Interviewer: How does a binder grip a site made mostly of beta strands, where greasy side chains lie among acids and exposed backbone? That is the problem a DUF1949 domain-containing protein from Nocardioides poses for our nanobody.

The target is: MRAALEAAGTRERRLLREVGLEVEHAEAGRVEGELRSRGVELLDVQWGASVHLVLGVAPSDDAATRALLAEVTAGAAEPVALGERWVDVGGVAGA

The starting nanobody is: DVQLQASGGGSVQAGGSLRLSCVASQNISSFPYMGWYRQVPGSQRERVALIYFGITLYAGSVEGRFTISRDNAKNSIYLQMNNLKPEDSAVYYCRARGSGDYWGQGTQVTVSS

Computed backbone of the complex, before any changes:
């Protein structure tokens, strides 16, 4: 109801934390695949000498995602908080 | 300690453009996280634009209108702000984060309708 009332200004939203992760080029495919297979949302990927990923993490998944990152990278990567975004829960006005 | 000097603010009519500059007192290549934030009195600072290594992130309200860029040779980051709206009026702060977390003093942007 709220989203339909103010299509341009206010609607149902969920908070998504943006988390940066640096991965060595040789491991990037494996890490990306494991994260995707576990349902982690990847917002952006940049390929260079190192690979940088930006993950979208719901607050309720924060602890589980941190544990997963530590496991997948054997504790080597240091996730970095980059900010937050509000994303529209799908719907009639959201595109 | 790193000092950040923001400049380029001013008054402009809606639809106009401004370019903000932020010059660091030291080499910025060691800061993987640099960005622009803004604050309206009584509110928390909000992230407007960020460079994380080669990735740029923008607040939804400015995407498509603002562009952040970085010039390591000049120890500077910039924010090109196009198609400005009254709701973009705020004090804009630059930030550098790495082994430390540093903020500039801010530059005022005022957009009149």
């Amino acid at each position: 109801m709220r989203a339909a009332l103010e299509a341009a200004g206010t609607r149902e939203r969920r908070l998504l934390r943006e988390v940066g992760l640096e991965v060595e080029h040789a491991e990037a495919g494996r890490v990306e695949g494991e994260l995707r297979s576990r349902g982690v949302e990847l917002l952006d990927v940049q390929w260079g000498a190192s690979v940088h990923l930006v993950l979208g993490v719901a607050p309720s998944d924060d602890a589980a995602t941190r544990a997963l990152l530590a496991e997948v990278t054997a504790g080597a990567a240091e996730p970095v908080a980059l900010g937050e975004r509000w994303v529209d829960v799908g719907g009639v006005a959201g595109a | 300690d790193v000092q950040l000097q923001a400049s380029g603010g001013g008054s402009v009519q809606a639809g106009g453009s401004l370019r903000l500059s932020c010059v660091a007192s030291q080499n910025i290549s060691s800061f993987p996280y640099m960005g622009w934030y803004r604050q309206v009195p009584g509110s928390q600072r909000e992230r407007v634009a960020l460079i994380y290594f080669g990735i740029t992130l923008y607040a939804g309200s400015v995407e498509g209108r603002f562009t952040i860029s970085r010039d390591n040779a000049k120890n500077s980051i910039y924010l090109q702000m196009n198609n400005l709206k009254p709701e973009d009026s705020a004090v804009y702060y630059c930030r550098a984060r790495g082994s430390g977390d540093y903020w500039g003093q801010g530059t005022q942007v005022t957009v009149s309708s």

Designer: Every structure and outcome here is a computed prediction, with nothing measured. Numbering runs sequentially along each chain, without an antibody scheme, and swaps always name binder residues.

Interviewer: In CDR2, Gly54's backbone hydrogen-bonds to target Gln46. I only have budget for improvements. Does Gly54Thr qualify?

Designer: It doesn't; predicted binding falls sharply. No reliable complex emerges, perhaps because threonine's branch, so near the backbone, strains this loop.

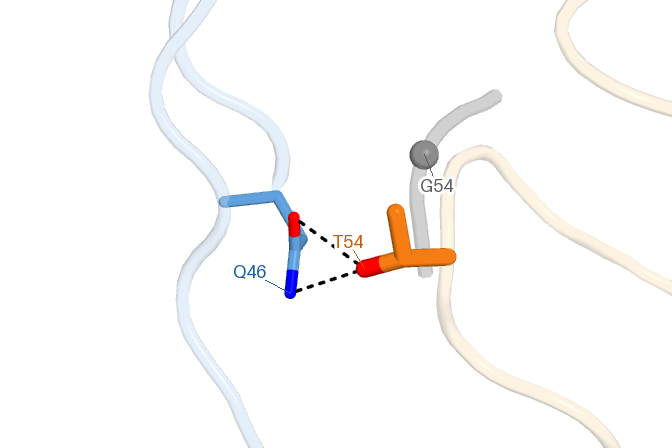
Gly54Thr beside target Gln46, with the old side chain gray, the new orange and target residues blue. In every panel, a dashed line is a polar contact in that particular model; the discussion ignores those that don't recur across predictions.

Interviewer: Tyr33, in CDR1, rests against target Leu82 and hydrogen-bonds to its backbone. Does Tyr33Asn reduce affinity?

Designer: No, predicted affinity rises greatly, making this the current lead. Asn33 only grazes target Val80 and Leu82, but the binder's Arg97 gains a hydrogen bond to target Ala81's backbone, which may explain the gain.

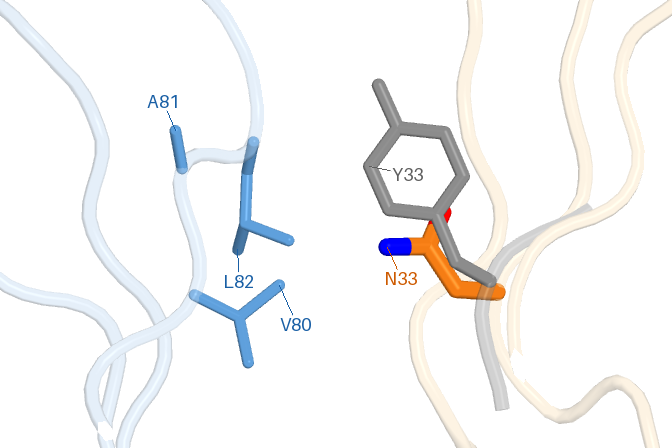
Tyr33Asn with target Val80, Ala81 and Leu82.

Interviewer: CDR2's Tyr52 contacts target Gly20, His52 and Leu82, and hydrogen-bonds to target Leu21's backbone. Which binds tighter, Tyr52Trp or the current lead?

Designer: The lead, by a wide predicted margin. The variant has no dependable placement; tryptophan lacks the hydroxyl and may fit poorly among these neighbours.

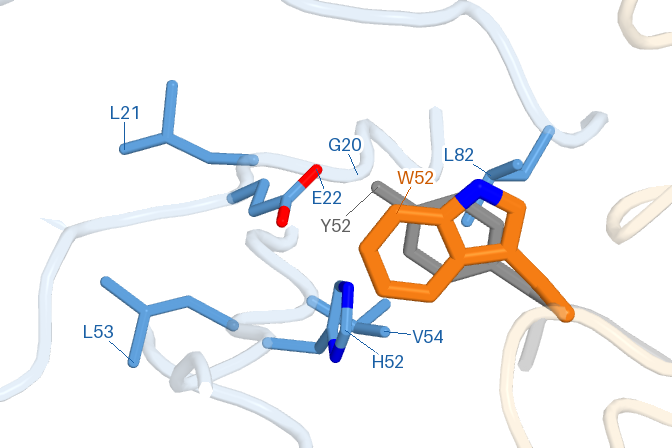
Tyr52Trp overlaid on the earlier pose, with target Gly20, Leu21, His52 and Leu82.

Interviewer: CDR2's Leu57 touches target Glu18, Val54 and Leu82. Would Tyr52Trp+Gly54Gln+Leu57Ile make binding worse or better?

Designer: Neither, as modelled. Trp52 spreads across target Gly20, Leu21, His52, Val80 and Leu82, Gln54 brushes target Gln46, and Ile57 meets target Glu18. Arg97's bond disappears, possibly offsetting the broader ring contact.

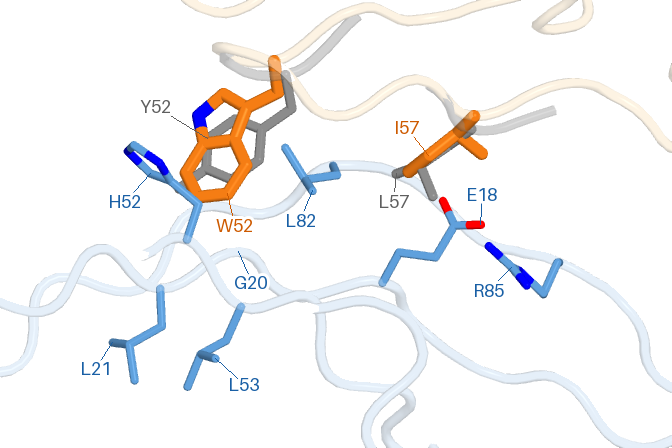
Tyr52Trp and Leu57Ile with target Glu18, Gly20, His52 and Leu82.

Interviewer: CDR1's Pro32 has no lasting target contact, and Asn33 only faint ones. Does Pro32Glu+Asn33Tyr+Tyr52Trp weaken binding?

Designer: No, predicted binding looks unaffected, so the lead stays. Glu32 finds no steady partner, Tyr33 leans on target Leu82, and Trp52 spreads as before. Losing Arg97's bond may again cancel any gain.

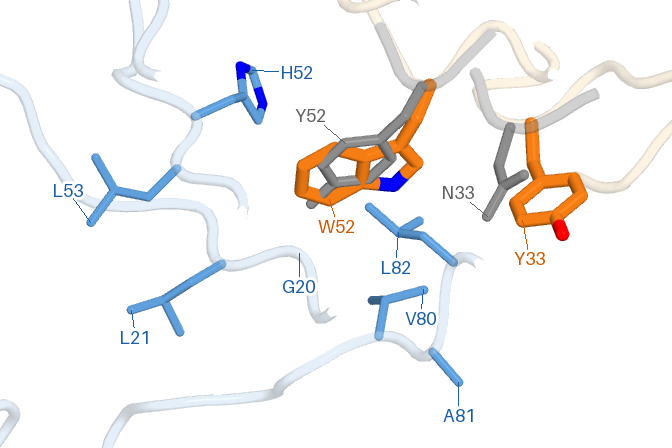
Tyr52Trp and Asn33Tyr with target Gly20, Val80 and Leu82.

Interviewer: Leu50, in CDR2, sits against target Leu82. Does Leu50Ile earn a place in my budget?

Designer: No, predicted binding drops steeply, with no convincing complex. The two residues are equally large, so shape probably matters here.

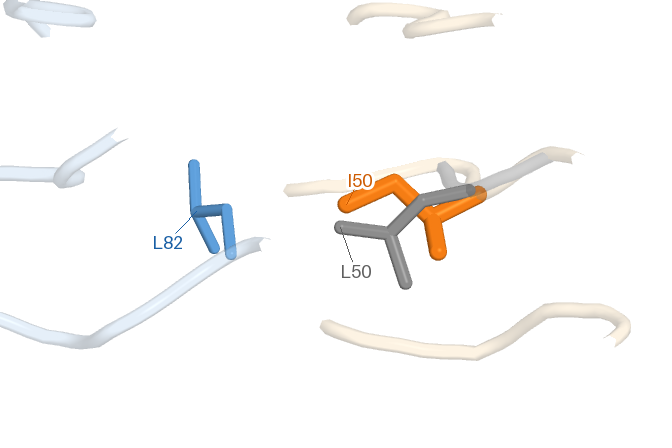
Leu50Ile overlaid on the earlier pose, with target Leu82.

Interviewer: In CDR2, Ile55 contacts target Asp44, Gln46, His52 and Val54, while Tyr58 skims target Arg85. CDR3's Arg97 holds target Ala81. Does Ile55Trp+Tyr58Val+Arg97Glu reduce affinity?

Designer: Yes, severely in the prediction, leaving the docking uncertain. Crowding at 55 or charge reversal at 97 could be responsible, but neither is isolated.

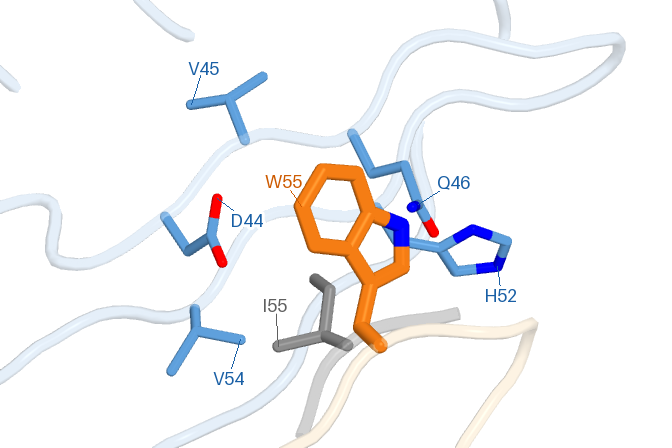
Ile55Trp overlaid on the earlier pose, with target Asp44, Gln46, His52 and Val54.

Interviewer: Leu57Arg replaces the leucine lying against target Glu18, Val54 and Leu82. Which binds tighter, variant or lead?

Designer: The lead is predicted to, by far. The variant lacks a trustworthy fit. Despite the nearby acid, this spot seems to prefer compact hydrocarbon.

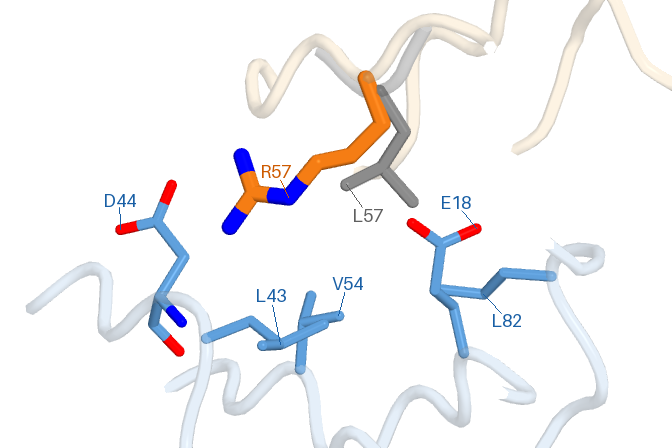
Leu57Arg overlaid on the earlier pose, with target Glu18, Val54 and Leu82.

Interviewer: CDR2's Phe53 lies against target His52, as does Ile55, while Arg97 bonds to target Ala81. Would Phe53Asn+Ile55Arg+Arg97Tyr be worse or better?

Designer: Much worse, as computed, with no clear binding arrangement. Two hydrophobic side chains and the bonding arginine go together, so blame can't be assigned.

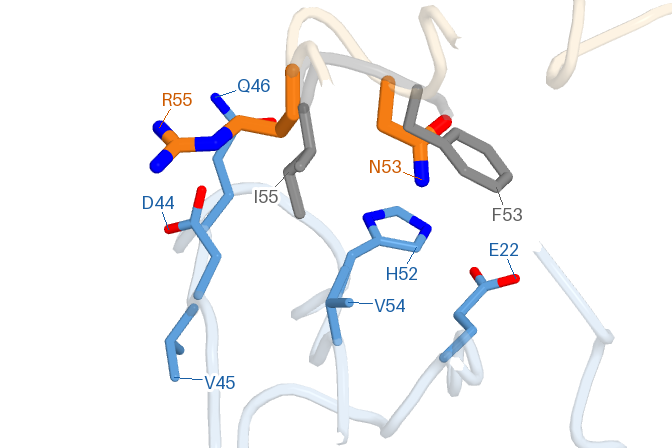
Ile55Arg and Phe53Asn overlaid on the earlier pose, with target Asp44, Gln46 and His52.

Interviewer: Asn33, Tyr52 and Leu57 all border target Leu82. Does Asn33Tyr+Tyr52Trp+Leu57Ile weaken binding?

Designer: No, it strengthens predicted binding and becomes the current lead. Tyr33 regains its contact and backbone bond with target Leu82, Trp52 covers its broad patch, and Ile57 brushes target Glu18, Leu82 and Arg85. Unlike in the two tied rounds, Arg97's bond survives. Having these together probably helps, though no single swap earns the credit.

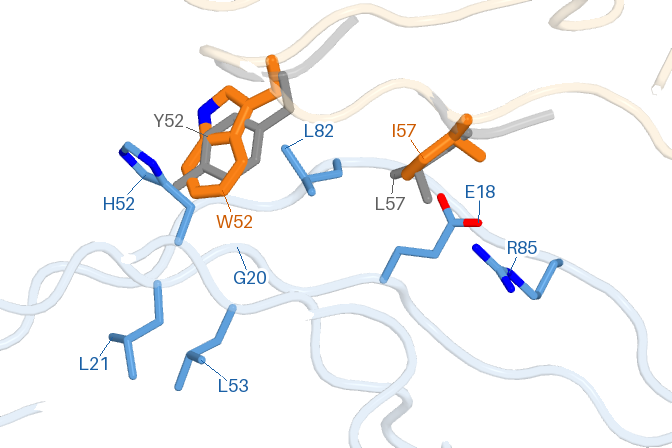
Tyr52Trp and Leu57Ile with target Glu18, Gly20, His52 and Leu82.

Interviewer: Tyr33, Phe53 and Gly54 engage target Leu82, His52 and Gln46 respectively. Does Tyr33Trp+Phe53Leu+Gly54Leu qualify as an improvement?

Designer: It doesn't; modelled binding plunges. The nanobody can't be placed reliably, so contacts can't tell us which swap hurts.

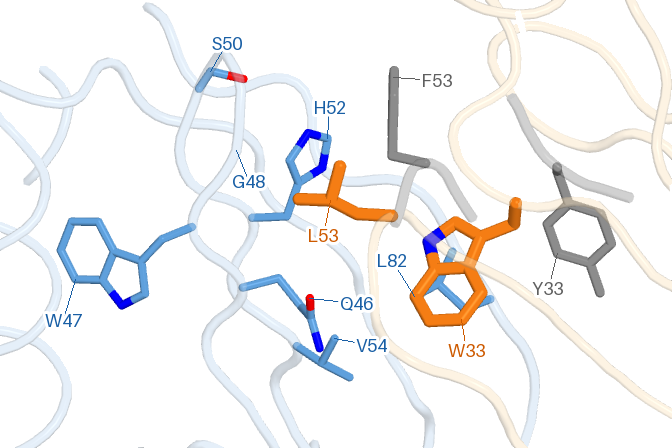
Tyr33Trp and Phe53Leu with target Gln46, His52 and Leu82.

Interviewer: Arg97 still hydrogen-bonds to target Ala81's backbone. Does Arg97Lys reduce affinity?

Designer: Yes, expected affinity falls. Lys97 scarcely reaches target Ala81, suggesting that positive charge alone can't replace arginine's longer, forked hydrogen-bond donor.

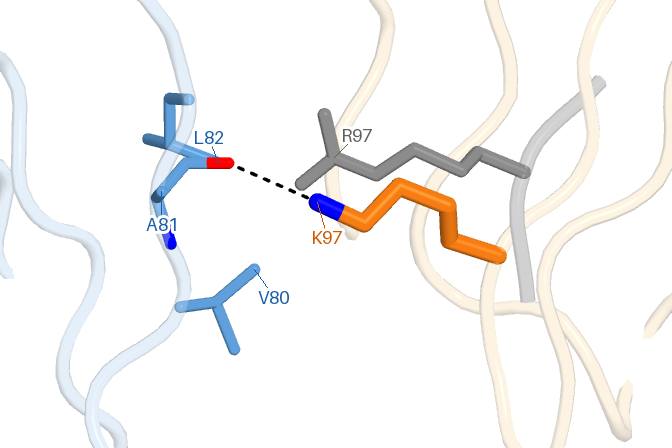
Arg97Lys with target Val80, Ala81 and Leu82.

Interviewer: Gly54 offers target Gln46 only a backbone bond. Compare Gly54Gln with the current lead: which binds tighter?

Designer: The variant, as predicted, and it becomes the lead. Gln54 lies along target Gln46 and hydrogen-bonds to target His52. Its flexible stem and polar tip probably offer a reach that threonine lacks.

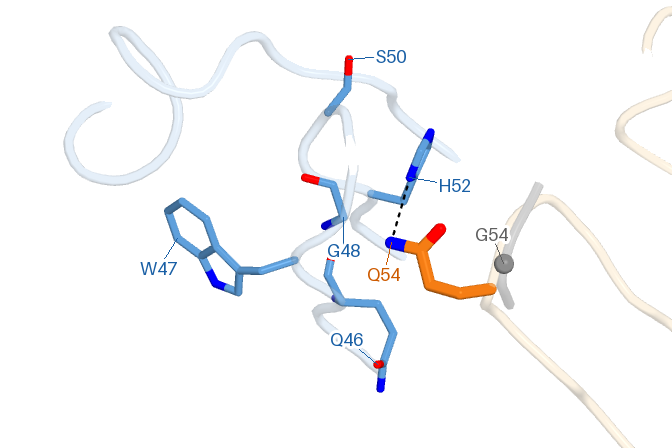
Gly54Gln with target Gln46 and His52.

Interviewer: Would Arg97Ser, at the contact with target Ala81's backbone, make binding worse or better?

Designer: Far worse, by prediction. Ser97 keeps no consistent target contact and is presumably too short to bridge the gap.

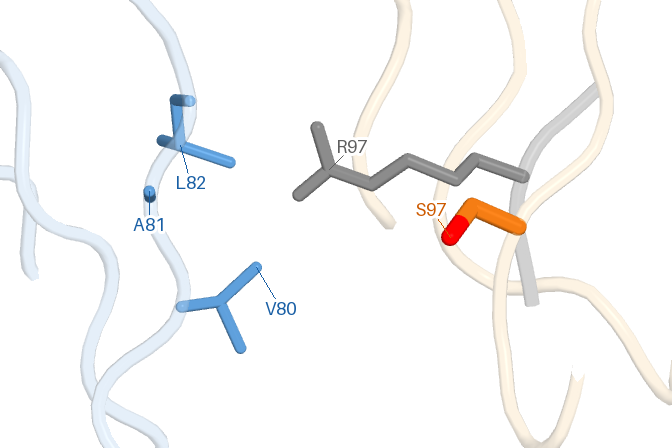
Arg97Ser with target Val80, Ala81 and Leu82.

Interviewer: Phe53's ring rests on target His52. Does Phe53Ser weaken binding?

Designer: Yes, the predicted loss is large, and no credible complex remains. Little, polar serine probably can't replace the ring's surface.

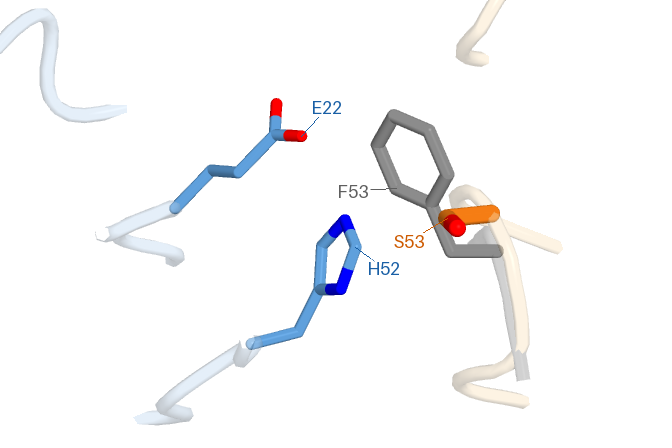
Phe53Ser with target Glu22 and His52.

Interviewer: Ile57 now nestles against target Glu18. Is Ile57His worth my budget?

Designer: No, computed binding goes far down and the placement is uncertain. A flat, polar ring may suit this spot poorly.

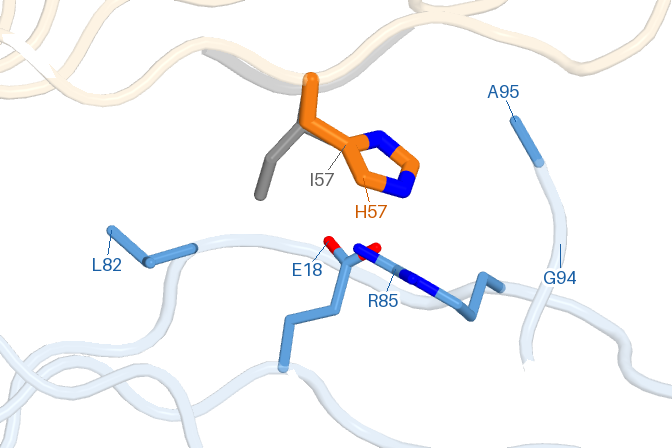
Ile57His overlaid on the earlier pose, with target Glu18, Leu82 and Arg85.

Interviewer: Back at the ring against target His52, does Phe53Asp reduce affinity?

Designer: Yes, predicted affinity falls heavily. Asp53 touches and even hydrogen-bonds to target His52. However, Tyr33 loses its bond to target Leu82 and picks up target Val80, which Trp52 lets go. The new bond may come at the expense of the wider fit.

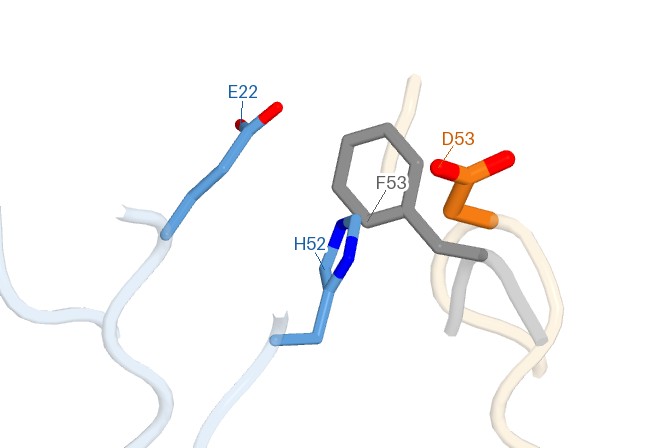
Phe53Asp with target Glu22 and His52.

Interviewer: Ile57Glu changes the residue resting on target Glu18. Which binds tighter, variant or lead?

Designer: The lead, by a large computed margin. The variant finds no reliable position. The acids may repel, although the arginine and histidine results suggest a general preference for nonpolar residues.

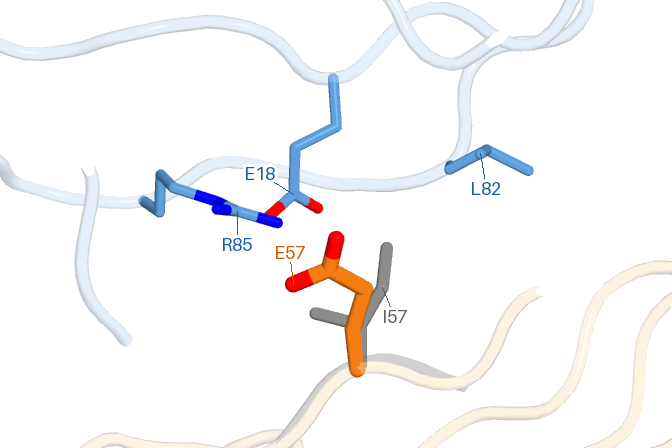
Ile57Glu overlaid on the earlier pose, with target Glu18, Leu82 and Arg85.

Interviewer: Would Phe53His, again opposite target His52, make binding worse or better?

Designer: Neither, in the prediction, so Phe53 stays. The binder's His53 keeps that contact, suggesting that a flat ring is what counts.

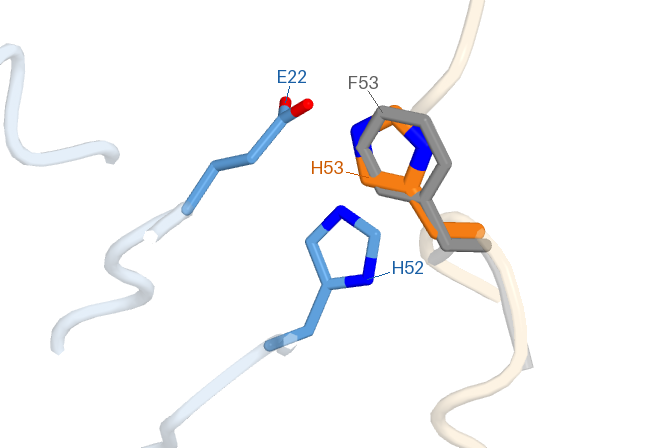
Phe53His with target Glu22 and His52.

Interviewer: Which design is best overall?

Designer: The starting nanobody with Tyr52Trp+Gly54Gln+Leu57Ile. It has a confidently modelled interface and is predicted to bind far better than the original.

Its sequence is: DVQLQASGGGSVQAGGSLRLSCVASQNISSFPYMGWYRQVPGSQRERVALIWFQITIYAGSVEGRFTISRDNAKNSIYLQMNNLKPEDSAVYYCRARGSGDYWGQGTQVTVSS

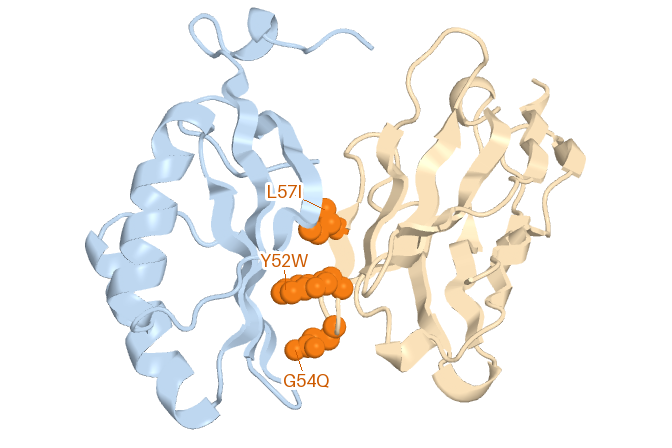
The final complex, target pale blue and binder pale orange, with side chains that differ from the start as orange spheres.

Interviewer: What does this target want from a binder?

Designer: The predictions favor surrounding target Leu82 with the binder's Tyr33, Leu50 and Trp52 while hydrogen-bonding to the backbone nearby. Tyr33 and framework Arg47 bond to target Leu82, and Arg97 to target Ala81. Arg47, never varied, also forms a salt bridge with target Glu18.

Along CDR2, they favor a ring at 53 and glutamine at 54 against target His52, with compact hydrophobic residues at 57 and probably 55, which changes only in combinations. They disfavor isoleucine at 50, small polar residues at 53, threonine at 54, polar or charged residues at 57, and shortening Arg97. Context matters too: tryptophan at 52 is predicted to hurt badly beside Asn33 and Leu57, yet belongs to the best design alongside Tyr33 and Ile57.